# Mutational analysis of a nanobody designed against a Bacteroidota acylphosphatase

Target, an acylphosphatase from Bacteroidota: MPVKSIFLVIAGRVQGVGYRYFAQHKAVELNLSGWVKNTPDGKVEIEATGEPENLNVFVGWMKIGPARAIIKTFAVSEITPTRTFTNFTIR

Starting nanobody, numbered sequentially along the chain: QLQLVESGGGLVQAGGSMRLSCAASGSIINSINGWHRQAPGKQRELVAAIYRESENYDDSVKGRFTISRDNTKNTVYLQMNSLKVEDTAVYYCARVDLNEDGDEYWGQGTQVTVSS

Backbone model:
């Protein structure tokens, strides 16, 4: 199966609740590469690359989030990756 | 339209056990299923979620609660042991479909009350 790259923007109570660690943990379990970061305007952004089936599972987990998160908006788009990543990092 | 129905809630003494069930009207195989709870005056929080053999728990319930599922009955369970007064809440089952739309479904909730 060809790999696919996606970009996620998550808003709500999503910073300071362990979201980035949650995302990294799930990405590693699903053999995804990319990154997750907090934005200055209080959102979380994610770029992820991997098998489409694994990306669907990852998006599902990101919609659930860690226990303290409150997700108000959730956007996902397919992208051309910004570069090749070999791991999944917190930025 | 898919429906989720919780059952098994009620009153239990601290230290006791209770099992919640969430029956889905369709297959649960290609979905992430979980339990959330909301105590009075608090925000709704994730308790546990399951996808195949992958389980995720809130730290406050690790070692006391176990999520499981029966794909043949399309039912998800939450076994709650060593219950504490702070576990008192309305418990909601939830589902996220693993399709391109990622549809989310919620049950109507079941009350769990733990008395000291």
């Amino acid at each position: 199966m060809p790999v696919k790259s996606i970009f996620l923007v998550i808003a709500g109570r999503v910073q300071g609740v362990g979201y980035r660690y949650f995302a990294q943990h799930k990405a590693v379990e699903l053999n995804l590469s990319g990154w997750v970061k907090n934005t200055p305007d209080g959102k979380v952004e994610i770029e992820a690359t991997g098998e489409p089936e694994n990306l669907n599972v990852f998006v599902g987990w990101m919609k659930i989030g860690p226990a303290r998160a409150i997700i108000k908006t959730f956007a996902v788009s397919e992208i051309t990756p910004t570069r090749t990543f070999t791991n999944f990092t917190i930025r | 339209q898919l429906q989720l129905v919780e059952s098994g809630g009620g009153l239990v003494q601290a230290g006791g056990s209770m099992r919640l069930s969430c029956a889905a009207s369709g297959s649960i195989i290609n979905s992430i299923n979980g339990w959330h709870r909301q105590a009075p005056g608090k925000q709704r929080e994730l308790v546990a979620a399951i996808y195949r053999e992958s389980e995720n728990y809130d730290d406050s319930v690790k070692g006391r609660f176990t999520i499981s599922r029966d794909n043949t009955k399309n039912t998800v369970y939450l076994q709650m042991n060593s219950l504490k007064v702070e576990d008192t809440a309305v418990y909601y089952c939830a589902r996220v479909d693993l399709n391109e739309d990622g549809d989310e479904y919620w049950g109507q909730g079941t009350q769990v009350t733990v008395s000291s």

All structures and changes in binding described here came from computation, not experiment.

## 1. Ile32Thr and Asp101Lys

The first candidate combined Ile32Thr in the binder's CDR1 with Asp101Lys in CDR3, and was inferior to the starting design by the score. One mutation made a hydrophobic position polar and the other reversed a charge. Neither design could be placed reliably on the target, so the cause remained open.

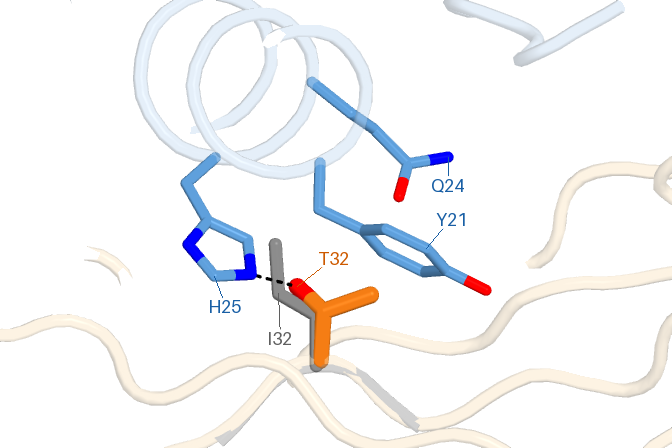
Ile32Thr near target Tyr21, Gln24 and His25, with the old binder overlaid on the new pose (old side chain gray, new orange, target blue). In every panel, a dashed line is a polar contact in that particular model; the discussion ignores those that don't recur across predictions.

## 2. Ile32Tyr

Ile32Tyr was predicted to impair binding. It replaced a compact, branched side chain with a large aromatic one, but the binding mode was still too uncertain for contacts to explain the result.

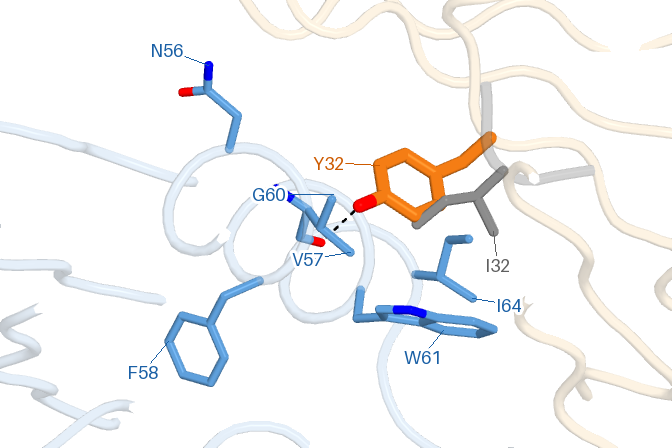
Ile32Tyr among target Val57, Gly60, Trp61 and Ile64.

## 3. Ile32Leu

The conservative mutation Ile32Leu was also inferior by the score. Leucine matches isoleucine in size but branches farther from the backbone, which hinted that shape mattered here. No dependable complex emerged, and the starting sequence remained the working design.

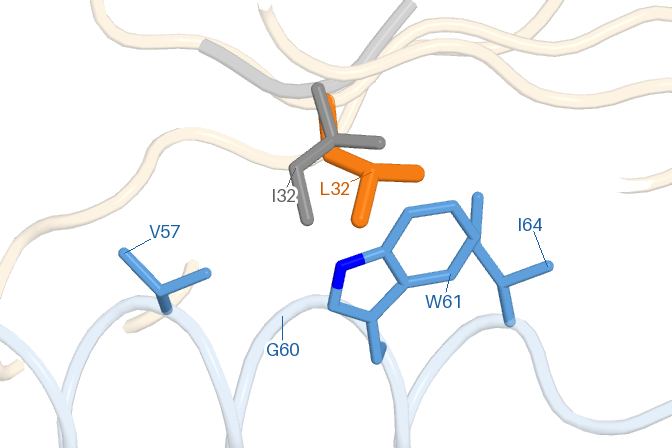
Ile32Leu beside target Val57, Gly60, Trp61 and Ile64.

## 4. Asp101Asn

Asp101Asn in CDR3 was predicted to improve binding, and this candidate became the working design. The nanobody now adopted a well-defined position, with the backbone of Asn101 hydrogen-bonded to target Lys63. Aspartate has the same backbone, so that bond alone did not explain the gain. Removing a negative charge at almost constant size may have helped the loop settle.

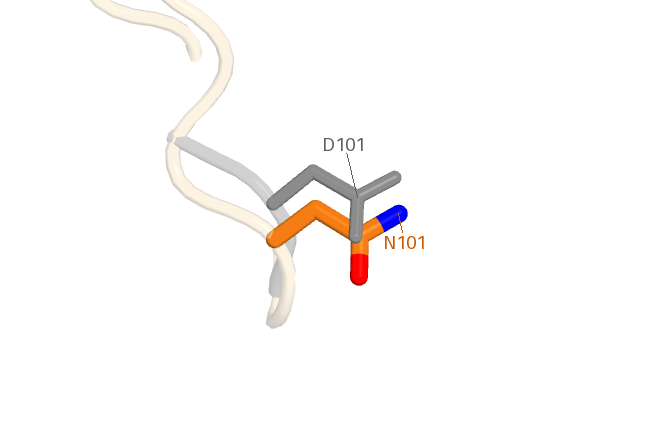
Asp101Asn, with no target residue near enough to be drawn.

## 5. Asn56Tyr

In CDR2, Asn56Tyr gave a candidate inferior by the score, and it was set aside. Binder Asn56 had rested against target Trp61. Although tyrosine offers more surface to an aromatic neighbour, the complex became uncertain, leaving no contacts from which to read a cause.

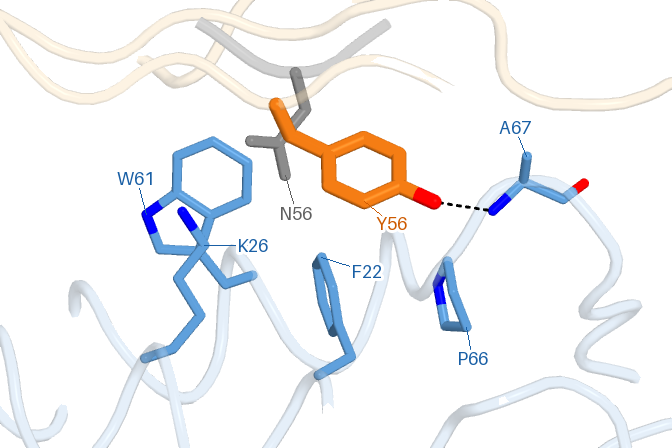
Asn56Tyr with target Phe22, Lys26, Trp61, Pro66 and Ala67.

## 6. Leu98Tyr

Leu98Tyr in CDR3 was predicted to impair binding severely. The leucine had made a hydrophobic contact with Val57 on a target helix, whereas the tyrosine variant had no reliable placement. A longer, rigid ring with a polar tip may have fitted poorly against that small aliphatic surface.

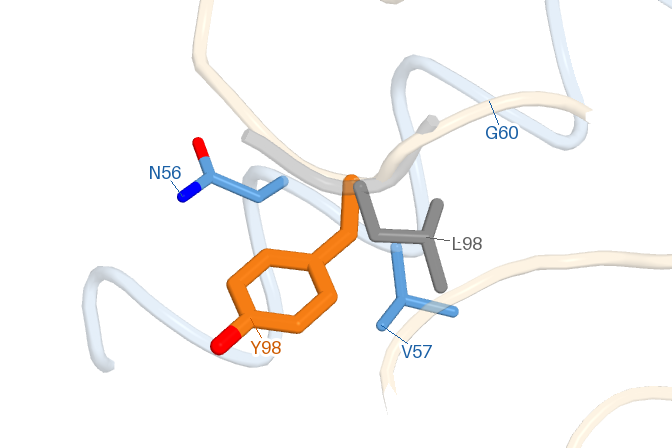
Leu98Tyr near target Asn56, Val57 and Gly60.

## 7. Asn99His

Asn99His in CDR3 left predicted binding essentially unchanged. Asn99 had only grazed target Asn56, and histidine made no persistent contact, suggesting a peripheral position. Binder Ser54 gained a hydrogen bond to target Glu29 without net benefit, and the working design kept Asn99.

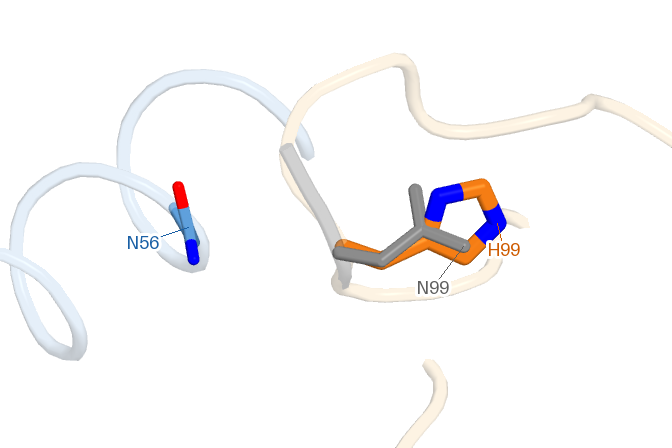
Asn99His next to target Asn56.

## 8. Ile32Val and Gly102Leu

The candidate carrying Ile32Val and Gly102Leu was far inferior by the score. In the working design, Ile32 lay against target Gly60, Trp61 and Ile64, while the backbone of CDR3 Gly102 hydrogen-bonded to target Lys63. The double mutant lacked a defined binding mode. Valine may have underfilled the hydrophobic patch, or leucine may have crowded the loop, but the effects could not be separated.

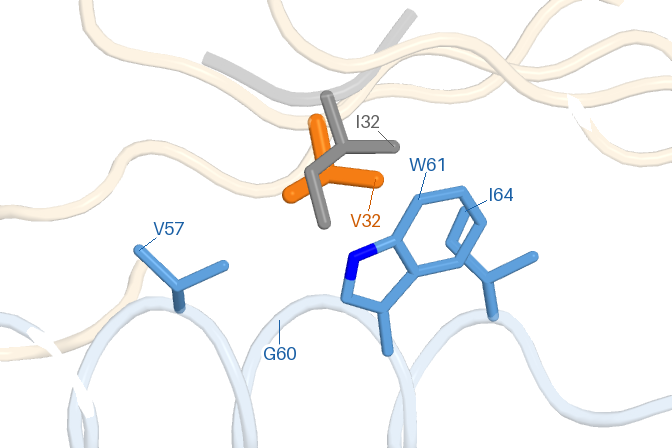
Ile32Val with target Val57, Gly60, Trp61 and Ile64.

## 9. Glu55Thr and Val96Trp

Together, Glu55Thr in CDR2 and Val96Trp in CDR3 were predicted to improve binding, and both entered the working design. Glu55 had had no stable partner, whereas Thr55 formed a backbone hydrogen bond to target Lys26. Trp96 kept valine's contact with target Ile64, plausibly covering it with more nonpolar surface.

Nearby, binder Ser54 gained a hydrogen bond to target Glu29 and a contact with Trp61, and binder Asn56 reached target Phe22. In exchange, binder Gln43 left target Ile70, and the backbones of binder Asn101 and Gly102 lost their bonds to target Lys63. The interface seemed to shift toward CDR2, although neither mutation could be credited alone.

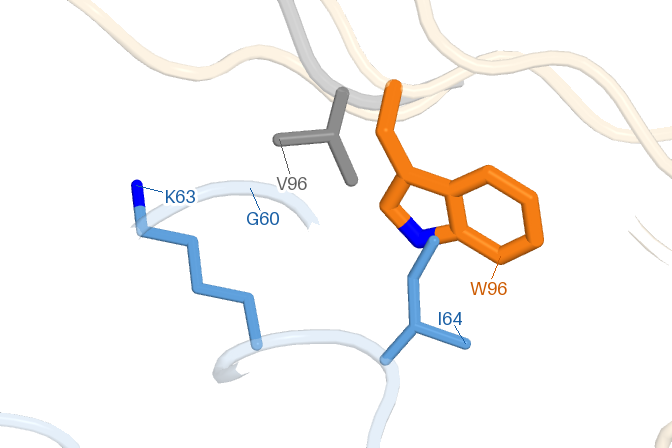
Val96Trp beside target Gly60, Lys63 and Ile64.

## 10. Tyr51Met and Ser54Asn

Two CDR2 mutations, Tyr51Met and Ser54Asn, produced a candidate markedly inferior by the score. Tyr51 had covered target Val57 and Trp61, while Ser54 touched the same tryptophan and hydrogen-bonded to target Lys26 and Glu29. Afterwards the complex could not be modelled with confidence. Flexible methionine may have been a poor substitute for a flat ring, or asparagine too long for the serine's polar site.

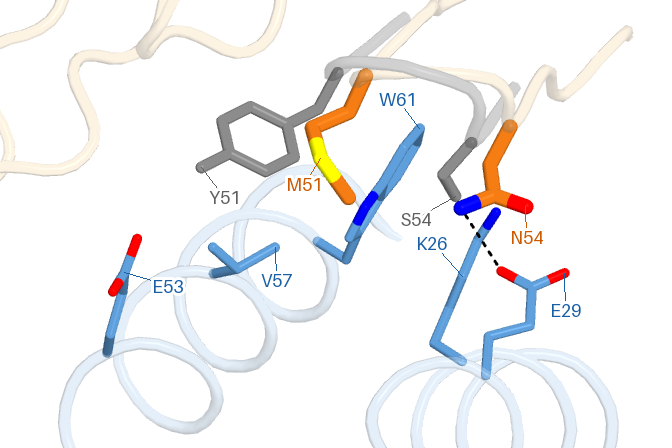
Tyr51Met and Ser54Asn with target Lys26, Glu29, Glu53, Val57 and Trp61.

## 11. Ile32Leu and Thr55Tyr

Pairing Ile32Leu with Thr55Tyr was predicted to impair binding greatly. Ile32 had contacted target Gly60, Trp61 and Ile64, and the Thr55 backbone had bonded to target Lys26, but the candidate found no settled orientation. Leucine had already been unfavourable alone in candidate 3 and probably contributed. The share due to tyrosine was unknown.

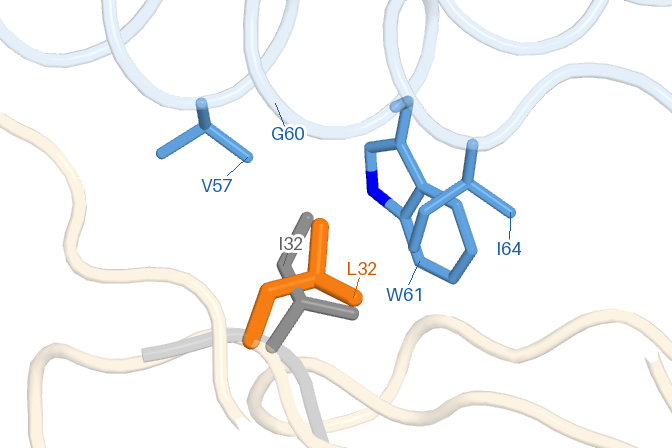
Ile32Leu near target Val57, Gly60, Trp61 and Ile64.

## 12. Gly102Glu

With Gly102Glu, the nanobody was far inferior by the score. Glycine had only brushed target Lys63, and although glutamate could in principle pair with that lysine, no trustworthy complex resulted. So slight a contact did not explain the loss, which may have reflected added length or charge in an already acidic CDR3.

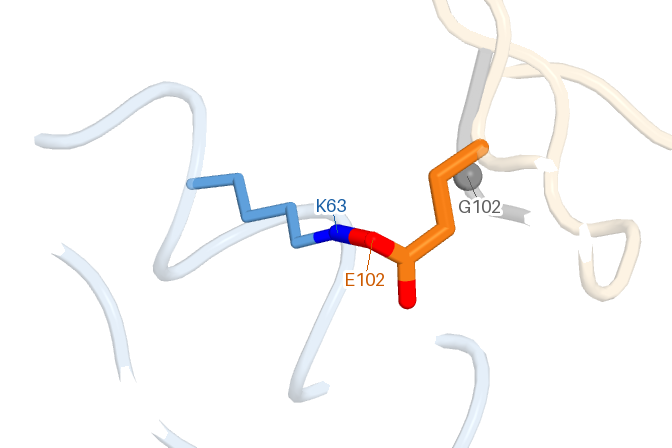
Gly102Glu alongside target Lys63.

## 13. Asn56Tyr

Asn56Tyr, applied to the current working design, was predicted to improve binding substantially and was carried forward. The asparagine had touched target Phe22 and Trp61. Tyrosine kept both contacts, extended to Pro66 and Ala67 in a target loop, and hydrogen-bonded to the Ala67 backbone. Binder Glu45, in the framework, also gained a salt bridge with target Arg68, while binder Ser54 lost its contact with target Trp61.

An aromatic ring with a polar tip appeared well suited to bridging the target's helices and this loop. Yet the same mutation had been unfavourable in candidate 5. The backgrounds differed only by Glu55Thr and Val96Trp, so one or both presumably positioned CDR2 to accommodate the ring.

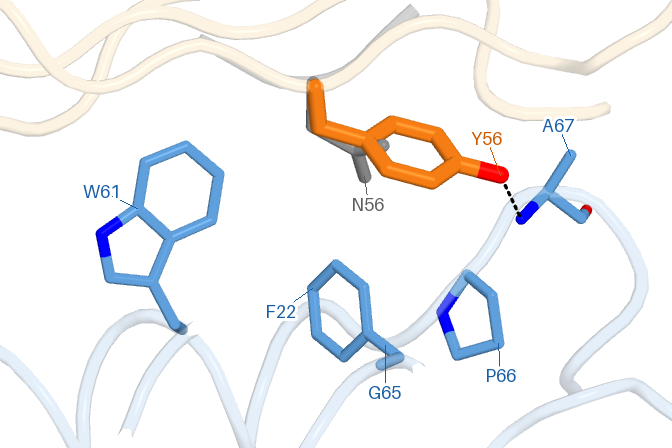
Asn56Tyr among target Phe22, Trp61, Gly65, Pro66 and Ala67.

## 14. Ile32Phe

Ile32Phe was inferior by the score and was not retained. Phenylalanine preserved the contacts with target Gly60, Trp61 and Ile64 and added Val57, and binder Ser54 again touched target Trp61. However, binder Leu98 lost a backbone hydrogen bond to target Asn56. The larger ring may have displaced CDR3, at a cost that the extra contacts did not repay.

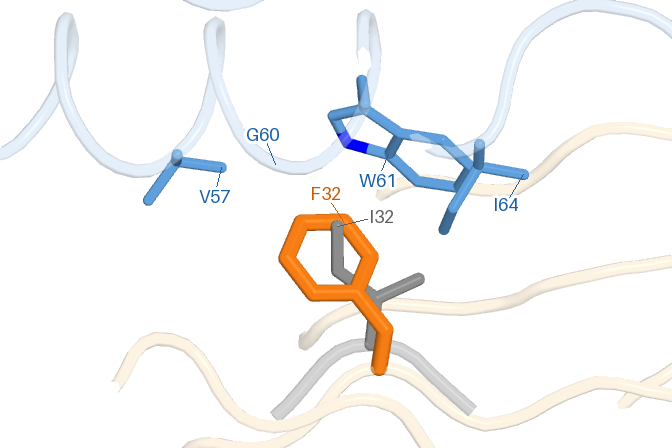
Ile32Phe beside target Val57, Gly60, Trp61 and Ile64.

## 15. Ser54Thr

Ser54Thr was predicted to impair binding. Serine had hydrogen-bonded to target Lys26 and Glu29, whereas threonine merely leaned on target Lys26 and Trp61. Its extra methyl group probably kept the hydroxyl from aligning with the charged pair. A new main-chain hydrogen bond between binder Leu46 and target Ala67 did not compensate.

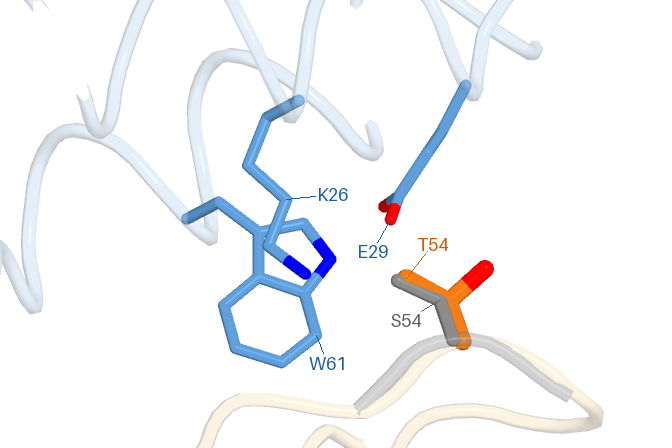
Ser54Thr with target Lys26, Glu29 and Trp61.

## 16. Ile32Val and Trp96Val

Combining Ile32Val with the reversion Trp96Val gave a candidate greatly inferior by the score. Both original side chains had met target Ile64, with Ile32 also covering target Gly60 and Trp61. Once both were shortened, the placement became unreliable, perhaps because too little hydrophobic surface remained against the helix. Their individual contributions were unresolved.

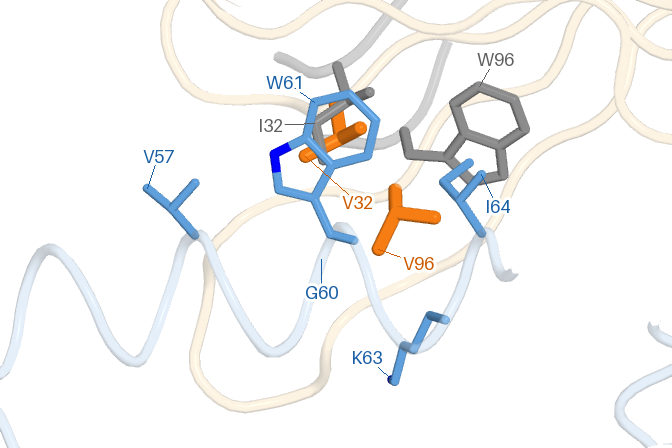
Ile32Val and Trp96Val near target Val57, Gly60, Trp61, Lys63 and Ile64.

## 17. Gly102Pro

Gly102Pro was about equivalent by the score, and the working design kept glycine. The faint contact with target Lys63 disappeared, but binder Asp103 formed a salt bridge with that lysine. Binder Asn99 settled against target Asn56 as binder Leu98 lost its backbone bond there. These exchanges may have cancelled out, and the tolerance of proline argued against a strict need for glycine's flexibility.

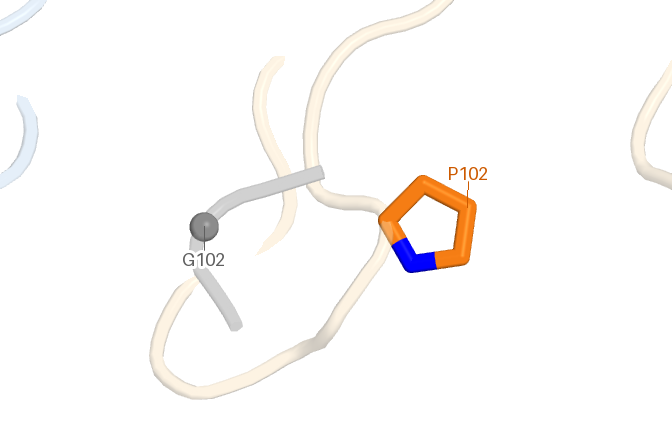
Gly102Pro, with the old binder overlaid on the new pose and no target residue close enough to show.

## 18. Ala49Leu

Ala49Leu in CDR2 was predicted to impair binding sharply. Alanine had sat directly against target Trp61, and the leucine variant could not be positioned with confidence. The likeliest reading was that this site had room for a methyl group but not for three more carbons.

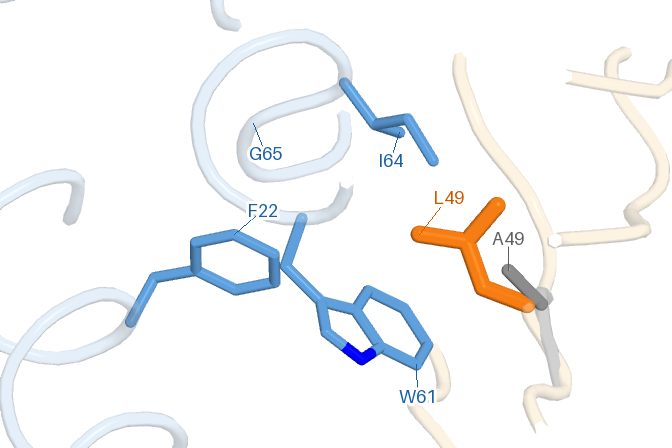
Ala49Leu overlaid on the earlier design's pose, with target Phe22, Trp61, Ile64 and Gly65.

## The final design and the target's preferences

Candidate 13 was the best overall. It carried Glu55Thr, Asn56Tyr, Val96Trp and Asp101Asn, was far superior to the start by the score, and had a confidently predicted interface.

Final sequence: QLQLVESGGGLVQAGGSMRLSCAASGSIINSINGWHRQAPGKQRELVAAIYRESTYYDDSVKGRFTISRDNTKNTVYLQMNSLKVEDTAVYYCARWDLNENGDEYWGQGTQVTVSS

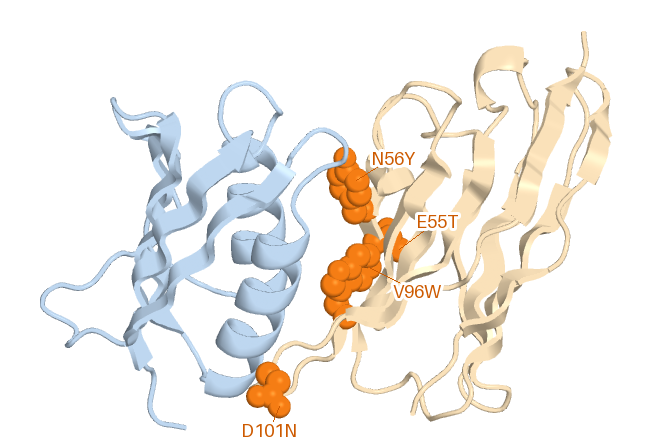
The final complex, with the target pale blue, the binder pale orange and side chains that differ from the start as orange spheres.

The predictions favoured a closely fitted hydrophobic surface around target Trp61 and its helical neighbours Val57, Gly60 and Ile64. The binder supplied this with isoleucine at 32, a small alanine at 49, an aromatic ring at 51 and an aliphatic leucine at 98. Tyrosine at 56 extended the surface to target Phe22, Pro66 and Ala67, but helped only once the binder carried Thr55 and Trp96, a pair whose benefits were never separated.

Polar contacts bordered this core. Binder Ser54 engaged target Lys26 and Glu29, a site that appeared to prefer a small, unbranched hydroxyl side chain, and the backbones of binder Thr55 and Leu98 bonded to target Lys26 and Asn56, respectively. Binder Glu45 and Arg52 formed salt bridges with target Arg68 and Glu53, and binder Leu46 and Asp58 touched target Ala67, although these four binder positions were never varied. In CDR3, neutral asparagine was preferred to aspartate at 101, while histidine at 99 and proline at 102 were tolerated.

The predictions disfavoured added bulk at binder positions 49, 54 and 98, glutamate at 102, and every candidate that replaced Ile32. On this target, they rewarded side chains that fitted the available space and preserved the neighbouring hydrogen bonds of CDR2.